The target is a high-potential iron-sulfur protein from Burkholderiales, a member of a family of small bacterial electron carriers.

Its sequence, which may cover just one domain, is: MPMPPITRRRIVQIMPLLGAGLAGAQTQSLLQESDDEAKAVAYHADAAKVDPKKHAQYAKGQTCANCGLYAPDGDKPSGGCGLFYGKDVLAKAWCNAWVKKTG

The starting design is a helical minibinder of 77 residues: SSKEARETDAFNRFLSLIILKGAPFEEAIEDFVEAMGDKADKAKALGRKTYDNYKENPDIVGKVLETALKDFADILS

Predicted structure:
């Protein structure tokens, strides 16, 4: 486990599944650029597509994979993000809430 | 510790409420302050500072969050 998943994993498991029914339900969904939450922070599924003229705080190399809010899920191409409750983000993605890791 | 994990989760939820959901401060702050227990006064001050910074500077959310996460870590230390 590349980060302490206890709080996020427990909360995600409990809350998304209580009312959804178990047949066919997914426990984690992937954030889409079309989602309102994604639009709120200009989420791009591919950081290489970010226009630096439109996003002044973007710097080449910034992705969810190296963001301080990212929670890796093993070697998967996606993981958790502290900002997006109940959804995974792509490791290669970016949003304007990107923050460097501290420590 | 499991206490710090709950406090961190509550802070992340506060951030999600104000940044992603546009929640008013008074609604977003309640669970964060409750989770922080004996640090409640510091948590409320941090929450107010972060909320005000975000509202004044919505175009640089990453910088707002950098400051907020550092301040939160200082409260826990």
């Amino acid at each position: 486990m590349p980060m302490p998943p206890i709080t996020r994993r427990r909360i995600v498991q409990i809350m998304p599944l209580l009312g959804a029914g178990l047949a066919g339900a997914q426990t984690q969904s992937l954030l889409q650029e079309s989602d309102d939450e994604a639009k709120a922070v200009a989420y791009h599924a591919d950081a290489a597509k970010v226009d630096p003229k439109k996003h002044a705080q973007y710097a080449k190399g910034q992705t969810c994979a190296n963001c301080g809010l990212y929670a890796p899920d093993g070697d998967k191409p996606s993981g958790g993000c502290g900002l997006f409750y109940g959804k995974d983000v792509l490791a290669k993605a970016w949003c304007n809430a990107w923050v460097k890791k501290t420590g | 510790s499991s206490k710090e994990a709950r406090e961190t989760d509550a802070f992340n939820r506060f951030l999600s409420l104000i940044i992603l959901k546009g929640a008013p401060f008074e609604e977003a702050i309640e669970d964060f302050v409750e989770a922080m227990g004996d640090k409640a006064d510091k948590a409320k001050a941090l929450g107010r500072k972060t909320y005000d910074n975000y509202k004044e500077n919505p175009d640089i959310v990453g910088k707002v969050l950098e400051t907020a996460l550092k301040d939160f870590a200082d409260i826990l230390s």

The site on the target combines a helical patch, carrying Glu37, Ala40 and Val41, with loops that include Leu69, Gly82 to Tyr85, and Asn96 to Lys100. Every structure and binding change here comes from computation, with nothing measured at the bench. Each candidate applies one or two binder edits to the running best and is compared with it.

## Candidate 1: Val61→Pro

Val61, in the binder's fourth helix, rests against the target's Asn96 and Ala97. Does Val61→Pro make the binder less sticky?

No, it is predicted to become stickier, and this becomes the running best. Proline touches the same residues, so the contacts don't explain the gain. Its ring restricts the backbone, which may steady the start of the helix.

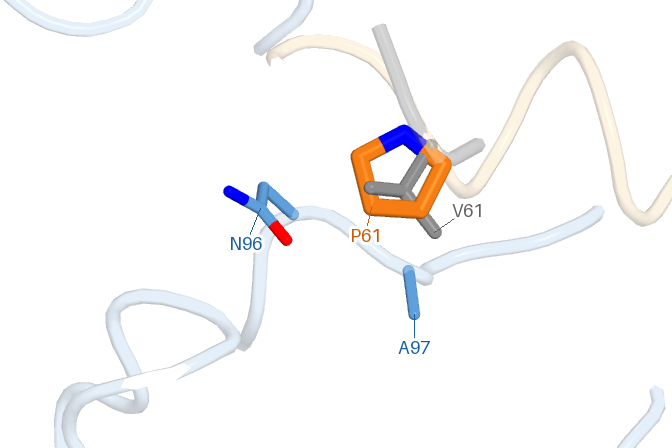
Val61→Pro, with the old side chain in gray, the new one in orange, and the target's Asn96 and Ala97 in blue. In every panel, a dashed line is a polar contact in that particular model; the discussion ignores those that don't recur across predictions.

## Candidate 2: Leu15→Lys/Leu20→Phe

In the binder's first helix, Leu15 grazes the target's Leu83, while Leu20 nestles among its Glu37, Val41, Leu83 and Phe84. What does Leu15→Lys/Leu20→Phe do to affinity?

It lowers predicted affinity sharply, and no reliable bound arrangement emerges. A rigid aromatic ring may fit poorly where leucine sat, though this pair alone cannot assign blame.

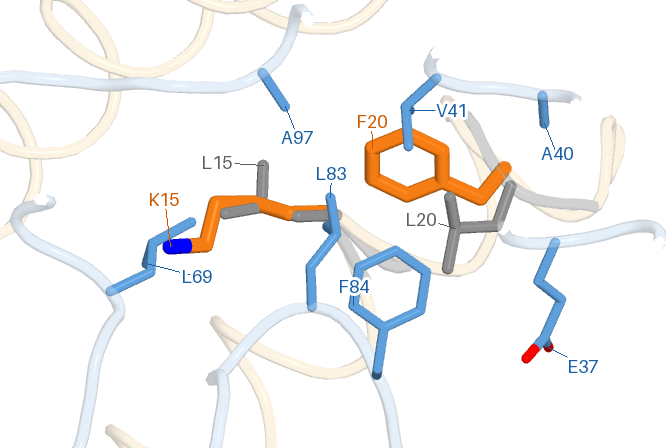
Leu15→Lys/Leu20→Phe laid onto the earlier pose, near target residues including Glu37, Val41, Leu83 and Phe84.

## Candidate 3: Pro61→Asn

The binder's new Pro61 lies against the target's Asn96 and Ala97. Is Pro61→Asn a gain, a loss or a wash?

A large predicted loss. Asparagine finds no lasting partner, although binder Leu65 picks up target Val99. Since valine and proline both make contact here, this spot probably suits a compact nonpolar side chain better than a polar amide.

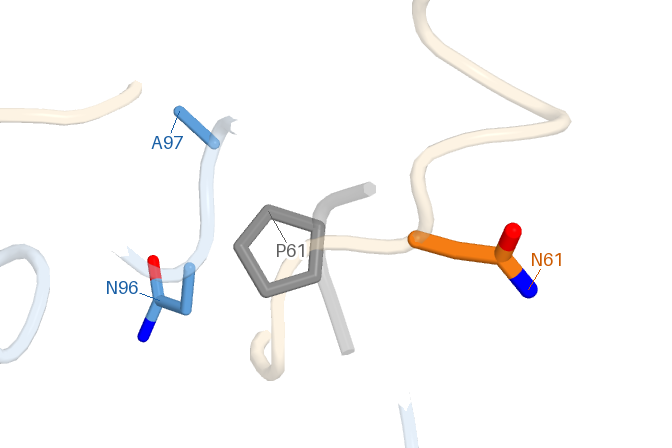
Pro61→Asn beside the target's Asn96 and Ala97.

## Candidate 4: Leu20→Ala/Ile60→Val

Binder Leu20 meets the target's Glu37, Val41, Leu83 and Phe84, and Ile60, in a binder loop, touches target Gln57. Does Leu20→Ala/Ile60→Val loosen the binder's hold?

No, the modelled hold is about the same, and neither edit is kept. Ala20 still reaches Glu37 and Phe84, while Val60 only brushes the target's Gln57 and Asn96. Some packing can apparently be spared when these side chains shrink together.

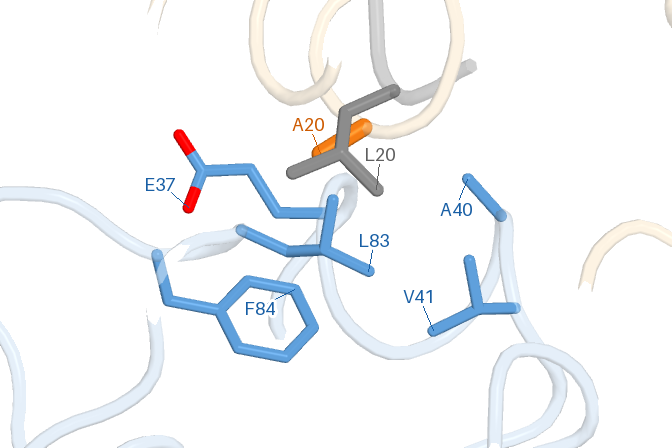
Leu20→Ala with the target's Glu37, Ala40, Val41, Leu83 and Phe84.

## Candidate 5: Leu65→Phe/Leu69→Ile

On the binder's fourth helix, Leu65 touches target Ala97, and Leu69 meets the target's own Leu69 and Val99. How does Leu65→Phe/Leu69→Ile affect affinity?

Computed affinity falls steeply. Ile69 keeps its partners, but Phe65 only skims the target's Leu83, Ala97 and Val99. Target Val41 trades binder Leu20 for Ile19, and binder Lys21 stops packing against target Glu37. The ring may seat badly enough to disturb the first helix, though either edit could contribute.

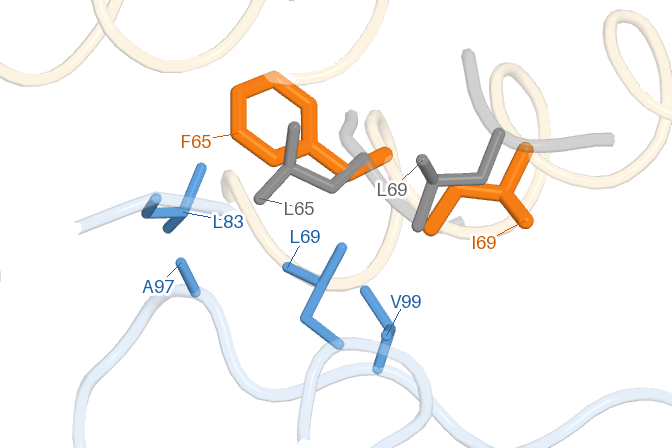
Leu65→Phe/Leu69→Ile with the target's Leu69, Leu83, Ala97 and Val99.

## Candidate 6: Leu15→Lys/Glu66→Gln

Binder Leu15 makes only glancing contact with target Leu83, and Glu66, on the fourth helix, leans on target Val99. Does Leu15→Lys/Glu66→Gln help, hurt or change nothing?

It helps predicted binding, and both edits join the running best. Lys15 hydrogen-bonds to the backbone of target Gly82, while Gln66 stays on Val99. The binder shifts, bringing its Ile19 and Leu65 onto Leu83 and taking Leu65 off target Ala97. Swapping a marginal contact for a hydrogen bond plausibly helps, but the credit belongs to the pair.

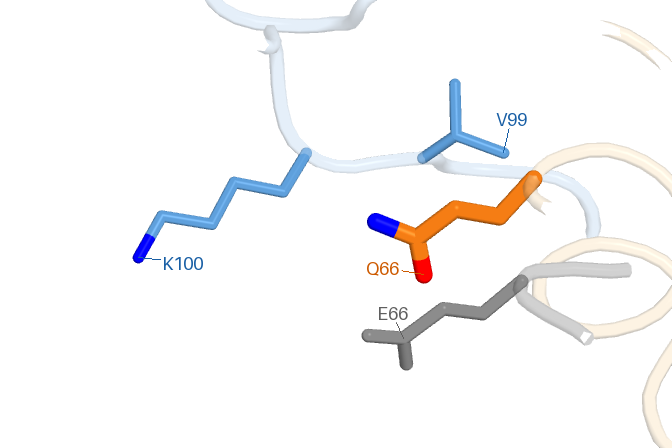
Glu66→Gln beside the target's Val99 and Lys100.

## Candidate 7: Arg13→Lys/Glu27→Asp

Arg13, on the binder's first helix, lies against target Tyr85 and near the similarly charged target Arg10. Glu27, on the second helix, has no regular target partner. Is the Arg13→Lys/Glu27→Asp variant less sticky?

Yes, far less in the prediction, which cannot place the binder with confidence. Both edits preserve charge, suggesting that side-chain length or shape matters in at least one spot.

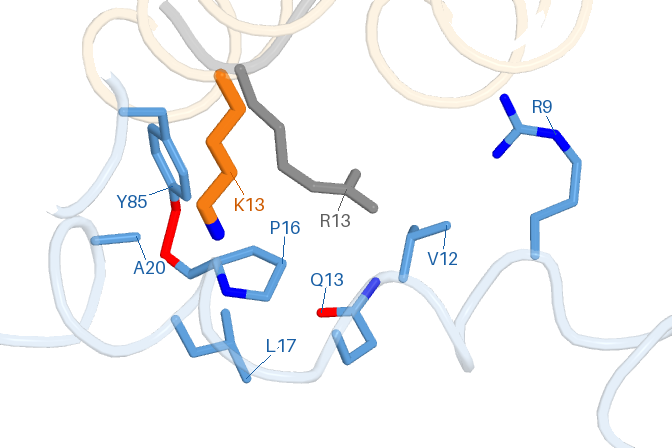
Arg13→Lys laid onto the earlier pose, with target residues including Arg9, Val12, Gln13 and Tyr85.

## Candidate 8: Arg13→Lys/Ile29→Val

Binder Arg13 rests on target Tyr85, whereas Ile29, in the second helix, makes no consistent contact with the target. What happens to affinity with Arg13→Lys/Ile29→Val?

It is predicted to drop. Lys13 still touches Tyr85, so no missing partner accounts for the result. Arginine's flat guanidinium group may lie against an aromatic ring better than lysine's tip does.

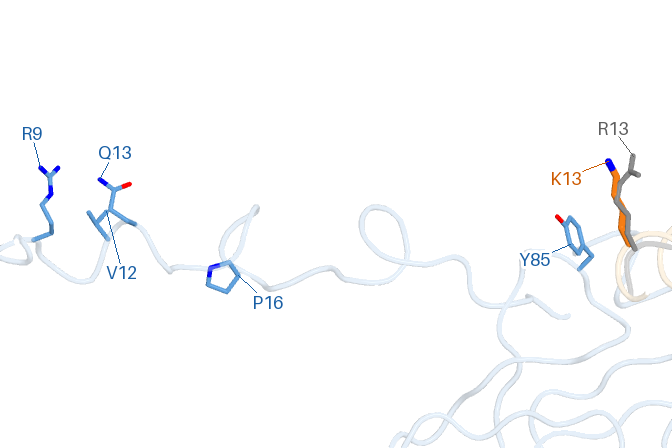
Arg13→Lys with the target's Arg9, Val12, Gln13, Pro16 and Tyr85.

## Candidate 9: Gly62→Ser

Gly62, in the binder's fourth helix, forms a backbone-to-backbone hydrogen bond with target Asn96. Is Gly62→Ser a gain, a loss or a wash?

A heavy computed loss, with no dependable pose to inspect. Glycine lets backbones approach closely, so adding a side chain might require an adjustment that this particular sequence handles poorly.

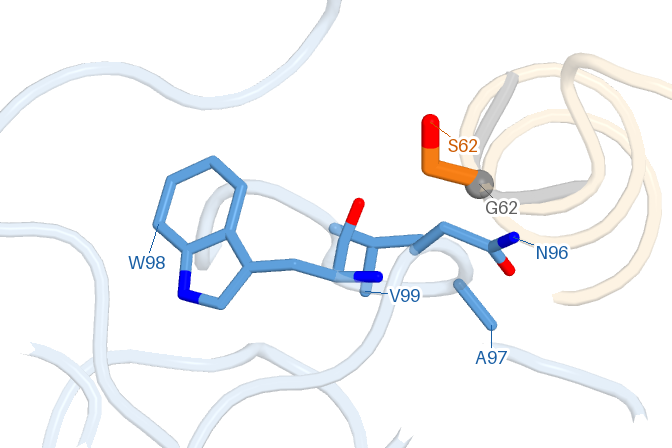
Gly62→Ser laid onto the earlier pose, beside the target's Asn96, Ala97, Trp98 and Val99.

## Candidate 10: Ile19→Trp/Leu65→Met

The binder's Ile19 and Leu65 converge on target Leu83 from the first and fourth helices. Does Ile19→Trp/Leu65→Met weaken the grip?

Yes, the expected grip is much weaker, and the binder's placement becomes uncertain. Tryptophan may be too bulky for the shared space, although the more flexible methionine could also be responsible.

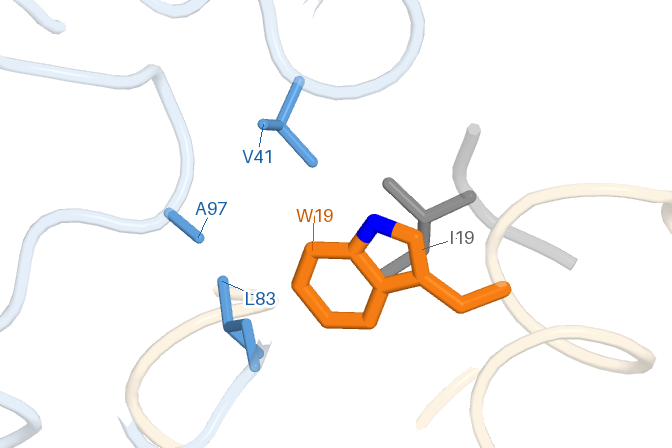
Ile19→Trp with the target's Val41, Leu83 and Ala97.

## Candidate 11: Asn12→His/Ile19→Val

Along the binder's first helix, Asn12 sits against target Gly82 and Ile19 against target Leu83. Where does Asn12→His/Ile19→Val take affinity?

Far down, by the prediction, and no convincing complex forms. Histidine may crowd the backbone at Gly82, or the shorter valine may fall short of Leu83. The pair cannot separate these ideas.

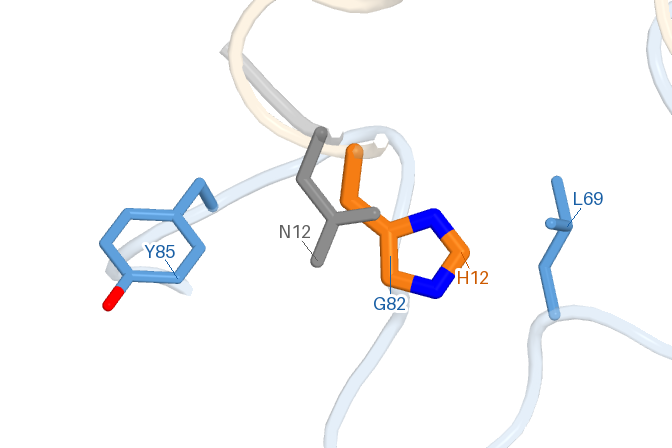
Asn12→His with the target's Leu69, Gly82 and Tyr85.

## Candidate 12: Arg13→Lys

Binder Arg13, the neighbor of target Tyr85, now changes by itself. Does Arg13→Lys come out ahead, behind or level?

Far behind in predicted binding, with no trustworthy pose. This edit is therefore enough to do harm alone. All the lysine variants so far lose ground, by differing amounts, which suggests arginine offers something beyond positive charge.

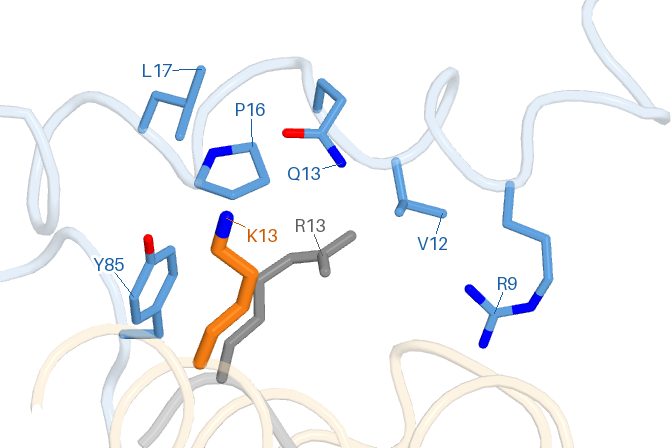
Arg13→Lys laid onto the earlier pose, with target residues including Arg9, Gln13, Pro16 and Tyr85.

## Candidate 13: Leu20→Met/Leu69→Met

Binder Leu20 sits among the target's Glu37, Val41, Leu83 and Phe84, while binder Leu69 touches target Leu69. Does Leu20→Met/Leu69→Met make the binder less sticky?

Yes, it is modelled as much less sticky. Met20 retains only Glu37 and Leu83, and Met69 keeps its partner. In a shifted pose, binder Leu65 reaches target Leu69, and Gln66 hydrogen-bonds to the backbone of target Lys100.

The first helix loses more: Asn12 leaves target Gly82, Ile19 leaves target Leu83, and Ser16 gives up its hydrogen bond to that leucine's backbone. This loosening probably outweighs the additions.

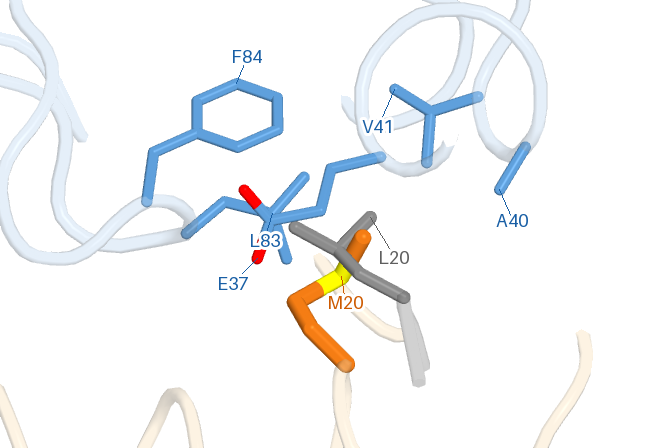
Leu20→Met with the target's Glu37, Ala40, Val41, Leu83 and Phe84.

## Candidate 14: Lys15→Leu/Gly62→Ser

The binder's Lys15 and Gly62 hydrogen-bond to the target backbone at Gly82 and Asn96, respectively. What does Lys15→Leu/Gly62→Ser do to affinity?

It lowers computed affinity. Ser62 keeps the backbone bond and adds target Ala97. As the binder shifts, its Leu65 also meets Ala97, its Leu69 reaches target Val99, and its Gln66 bonds to the backbone of target Lys100.

However, Leu15 merely grazes target Leu83, binder Ile19 leaves that residue, and binder Asp9 loses its hydrogen bond and packing with target Tyr85. The fourth helix seems to gain less than the first gives up.

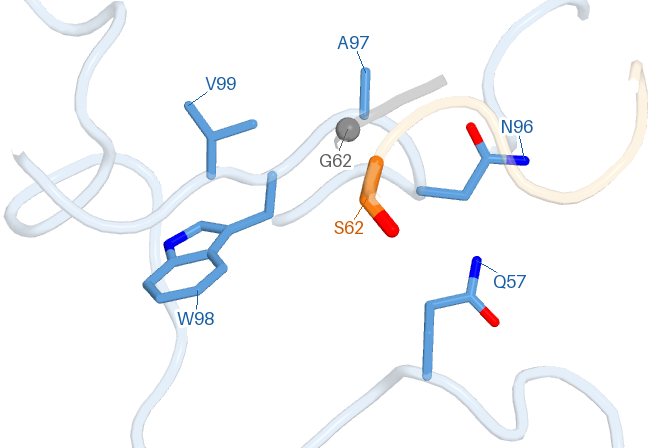
Gly62→Ser with the target's Gln57, Asn96, Ala97, Trp98 and Val99.

## Candidate 15: Lys44→Tyr/Gly62→Ser

Lys44, in the binder's third helix, has no stable target contact, while Gly62 bonds to the backbone of target Asn96. Is Lys44→Tyr/Gly62→Ser a gain, a loss or a wash?

A predicted gain, and both edits enter the running best. The pose shifts, and Ser62 rests on target Ala97 without the Asn96 bond. Binder Leu65 moves from target Leu83 to Ala97, binder Leu69 reaches target Val99, and Gln66 hydrogen-bonds to the backbone of target Lys100.

Serine alone does badly, so Tyr44 evidently matters in this combination. It has no steady target partner, leaving its role unexplained, though it might alter how the binder's helices settle together.

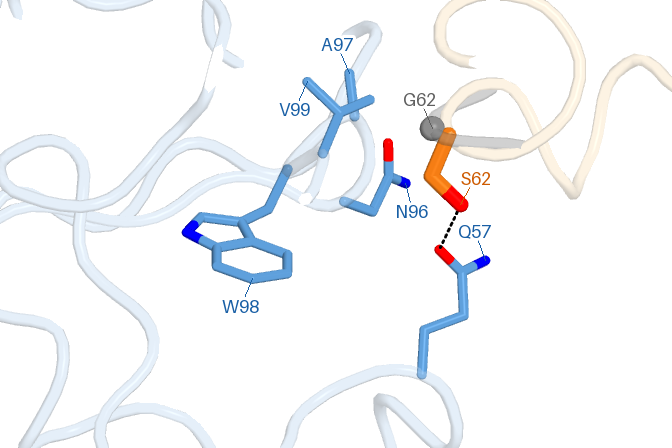
Gly62→Ser near the target's Gln57 and Asn96 through Val99.

## Candidate 16: Leu20→Ile/Ala23→Phe

Binder Leu20 still contacts the target's Glu37, Val41, Leu83 and Phe84, and Ala23, in the following loop, has no lasting partner. Does Leu20→Ile/Ala23→Phe loosen the hold?

Yes, the predicted hold is far weaker. Ile20 keeps the same neighbors and Phe23 finds none, but the binder shifts. Its Ser62 bonds to the backbone of target Asn96, and its Leu65 replaces Ile19 on Leu83. Binder Lys15 loses its bond to target Gly82, and Asp9 stops packing against target Tyr85. Isoleucine's branch near the backbone, or the new ring, may nudge the first helix aside.

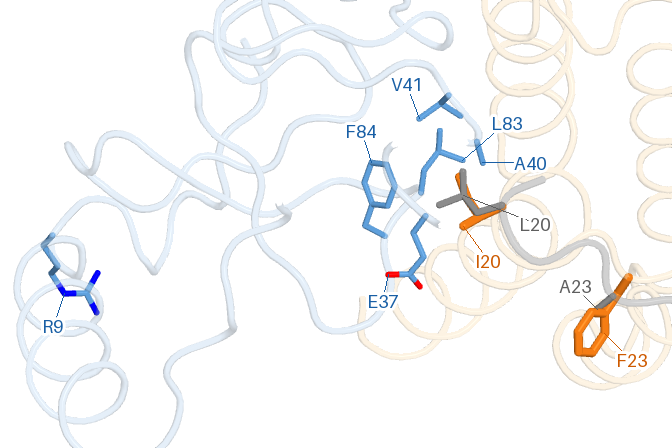
Leu20→Ile/Ala23→Phe with the target's Arg9, Glu37, Ala40, Val41, Leu83 and Phe84.

## Candidate 17: Lys21→His/Leu65→Phe

Lys21, on the binder's first helix, lies against target Glu37 and forms a salt bridge with it, while binder Leu65 touches target Ala97. How does affinity respond to Lys21→His/Leu65→Phe?

Modelled affinity plunges, and the binder adopts a different pose. His21 has no steady partner, and Phe65 lands on the target's Leu69 and Gly82. Histidine, shorter and mostly neutral, is probably a poor match for Glu37, but phenylalanine also features in an earlier loss and may share the blame.

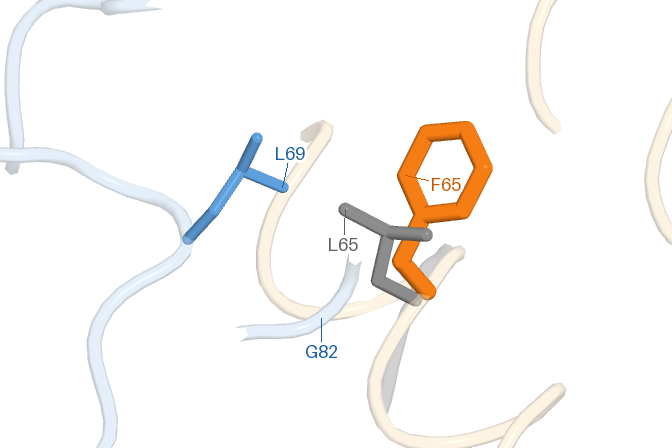
Leu65→Phe beside the target's Leu69 and Gly82, with the old binder laid onto the new pose.

## Candidate 18: Leu20→Val/Glu27→Asp

Binder Leu20 spans the target's Glu37, Val41, Leu83 and Phe84, while binder Glu27 has no regular target contact. Does Leu20→Val/Glu27→Asp help, hurt or change nothing?

It badly hurts predicted binding. Val20 misses Val41. The binder's Ser16 and Leu65 settle against Leu83 as Ile19 leaves it, and its Asp9 and Lys15 lose their hydrogen bonds to target Tyr85 and Gly82. Given the earlier tolerance of alanine, smaller size is an unlikely explanation. Valine's branching may suit the helix poorly, or Asp27 may be at fault.

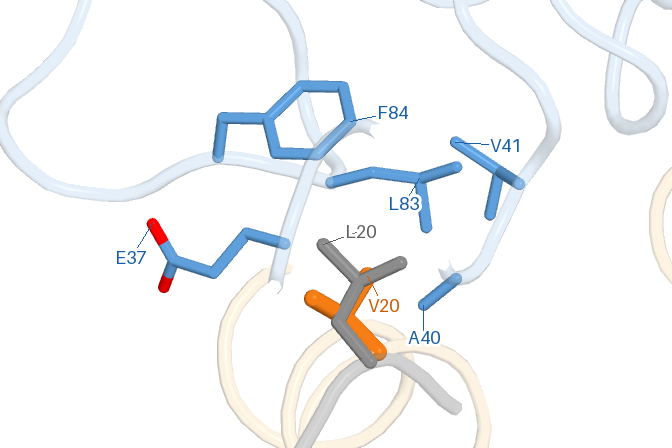
Leu20→Val with the target's Glu37, Ala40, Val41, Leu83 and Phe84.

## Candidate 19: Lys15→Leu/Leu65→Ile

Binder Lys15 bonds to the backbone of target Gly82, and binder Leu65 rests on target Ala97. Is the Lys15→Leu/Leu65→Ile variant less sticky?

Yes, it is expected to be far less sticky. Ile65 touches the target's Ala97 and Val99, and binder Ser62 gains a backbone bond to target Asn96. But Leu15 only skims target Leu83, which binder Ile19 no longer packs against. Leucine's side chain cannot replace lysine's hydrogen bond, a likely cost, though Ile65 may contribute too.

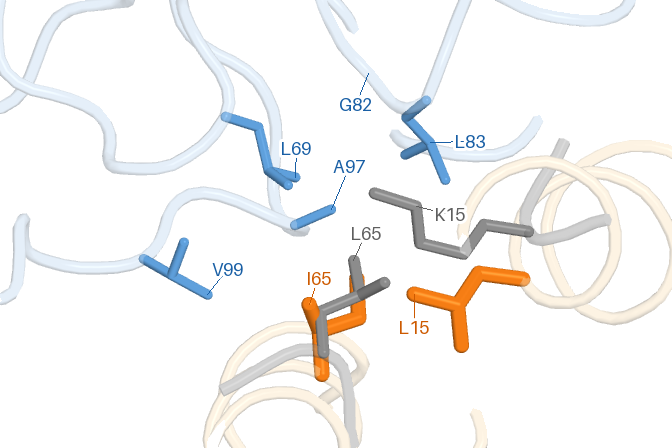
Lys15→Leu/Leu65→Ile with the target's Leu69, Gly82, Leu83, Ala97 and Val99.

## What this target wants

The best design overall is candidate 15, which carries Leu15→Lys/Lys44→Tyr/Val61→Pro/Gly62→Ser/Glu66→Gln. Its predicted binding is far better than the starting design's, and its interface is modelled with confidence.

Its sequence is: SSKEARETDAFNRFKSLIILKGAPFEEAIEDFVEAMGDKADKAYALGRKTYDNYKENPDIPSKVLQTALKDFADILS

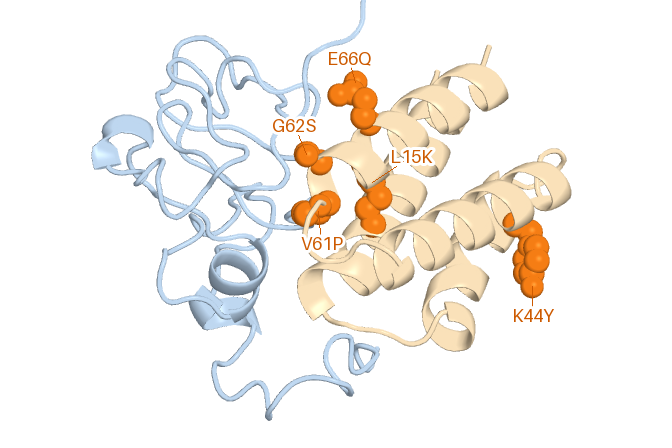
The whole final complex, with the target in pale blue, the binder in pale orange, and side chains that differ from the start as orange spheres.

On the binder's first helix, the predictions favor polar side chains along the target's Gly82 to Tyr85 loop. Binder Asp9 and Arg13 meet the tyrosine, Asn12 rests on the glycine, and Lys15 and Ser16 hydrogen-bond to the loop's backbone. Farther along, the binder's aliphatic Ile19 and Leu20 cover the patch around target Leu83, and its positive Lys21 pairs with target Glu37.

On the fourth helix, they favor compact Pro61 and Ser62 by target Ala97, leucines at 65 and 69 for nonpolar packing, and Gln66 reaching the backbone of target Lys100. Only proline's benefit is isolated from any partner edit: Lys15 and Gln66 arrive together, and Ser62 comes out ahead only alongside Tyr44.

The predictions disfavor lysine at binder position 13 and asparagine at 61. On the weaker evidence of paired edits, they also disfavor aromatic rings at 19, 20 and 65, methionine, isoleucine or valine at 20, and giving up Lys15 or Lys21. New contacts elsewhere repeatedly fail to rescue designs whose first helix loosens, so the predictions favor keeping that helix's hydrogen bonds and packing intact.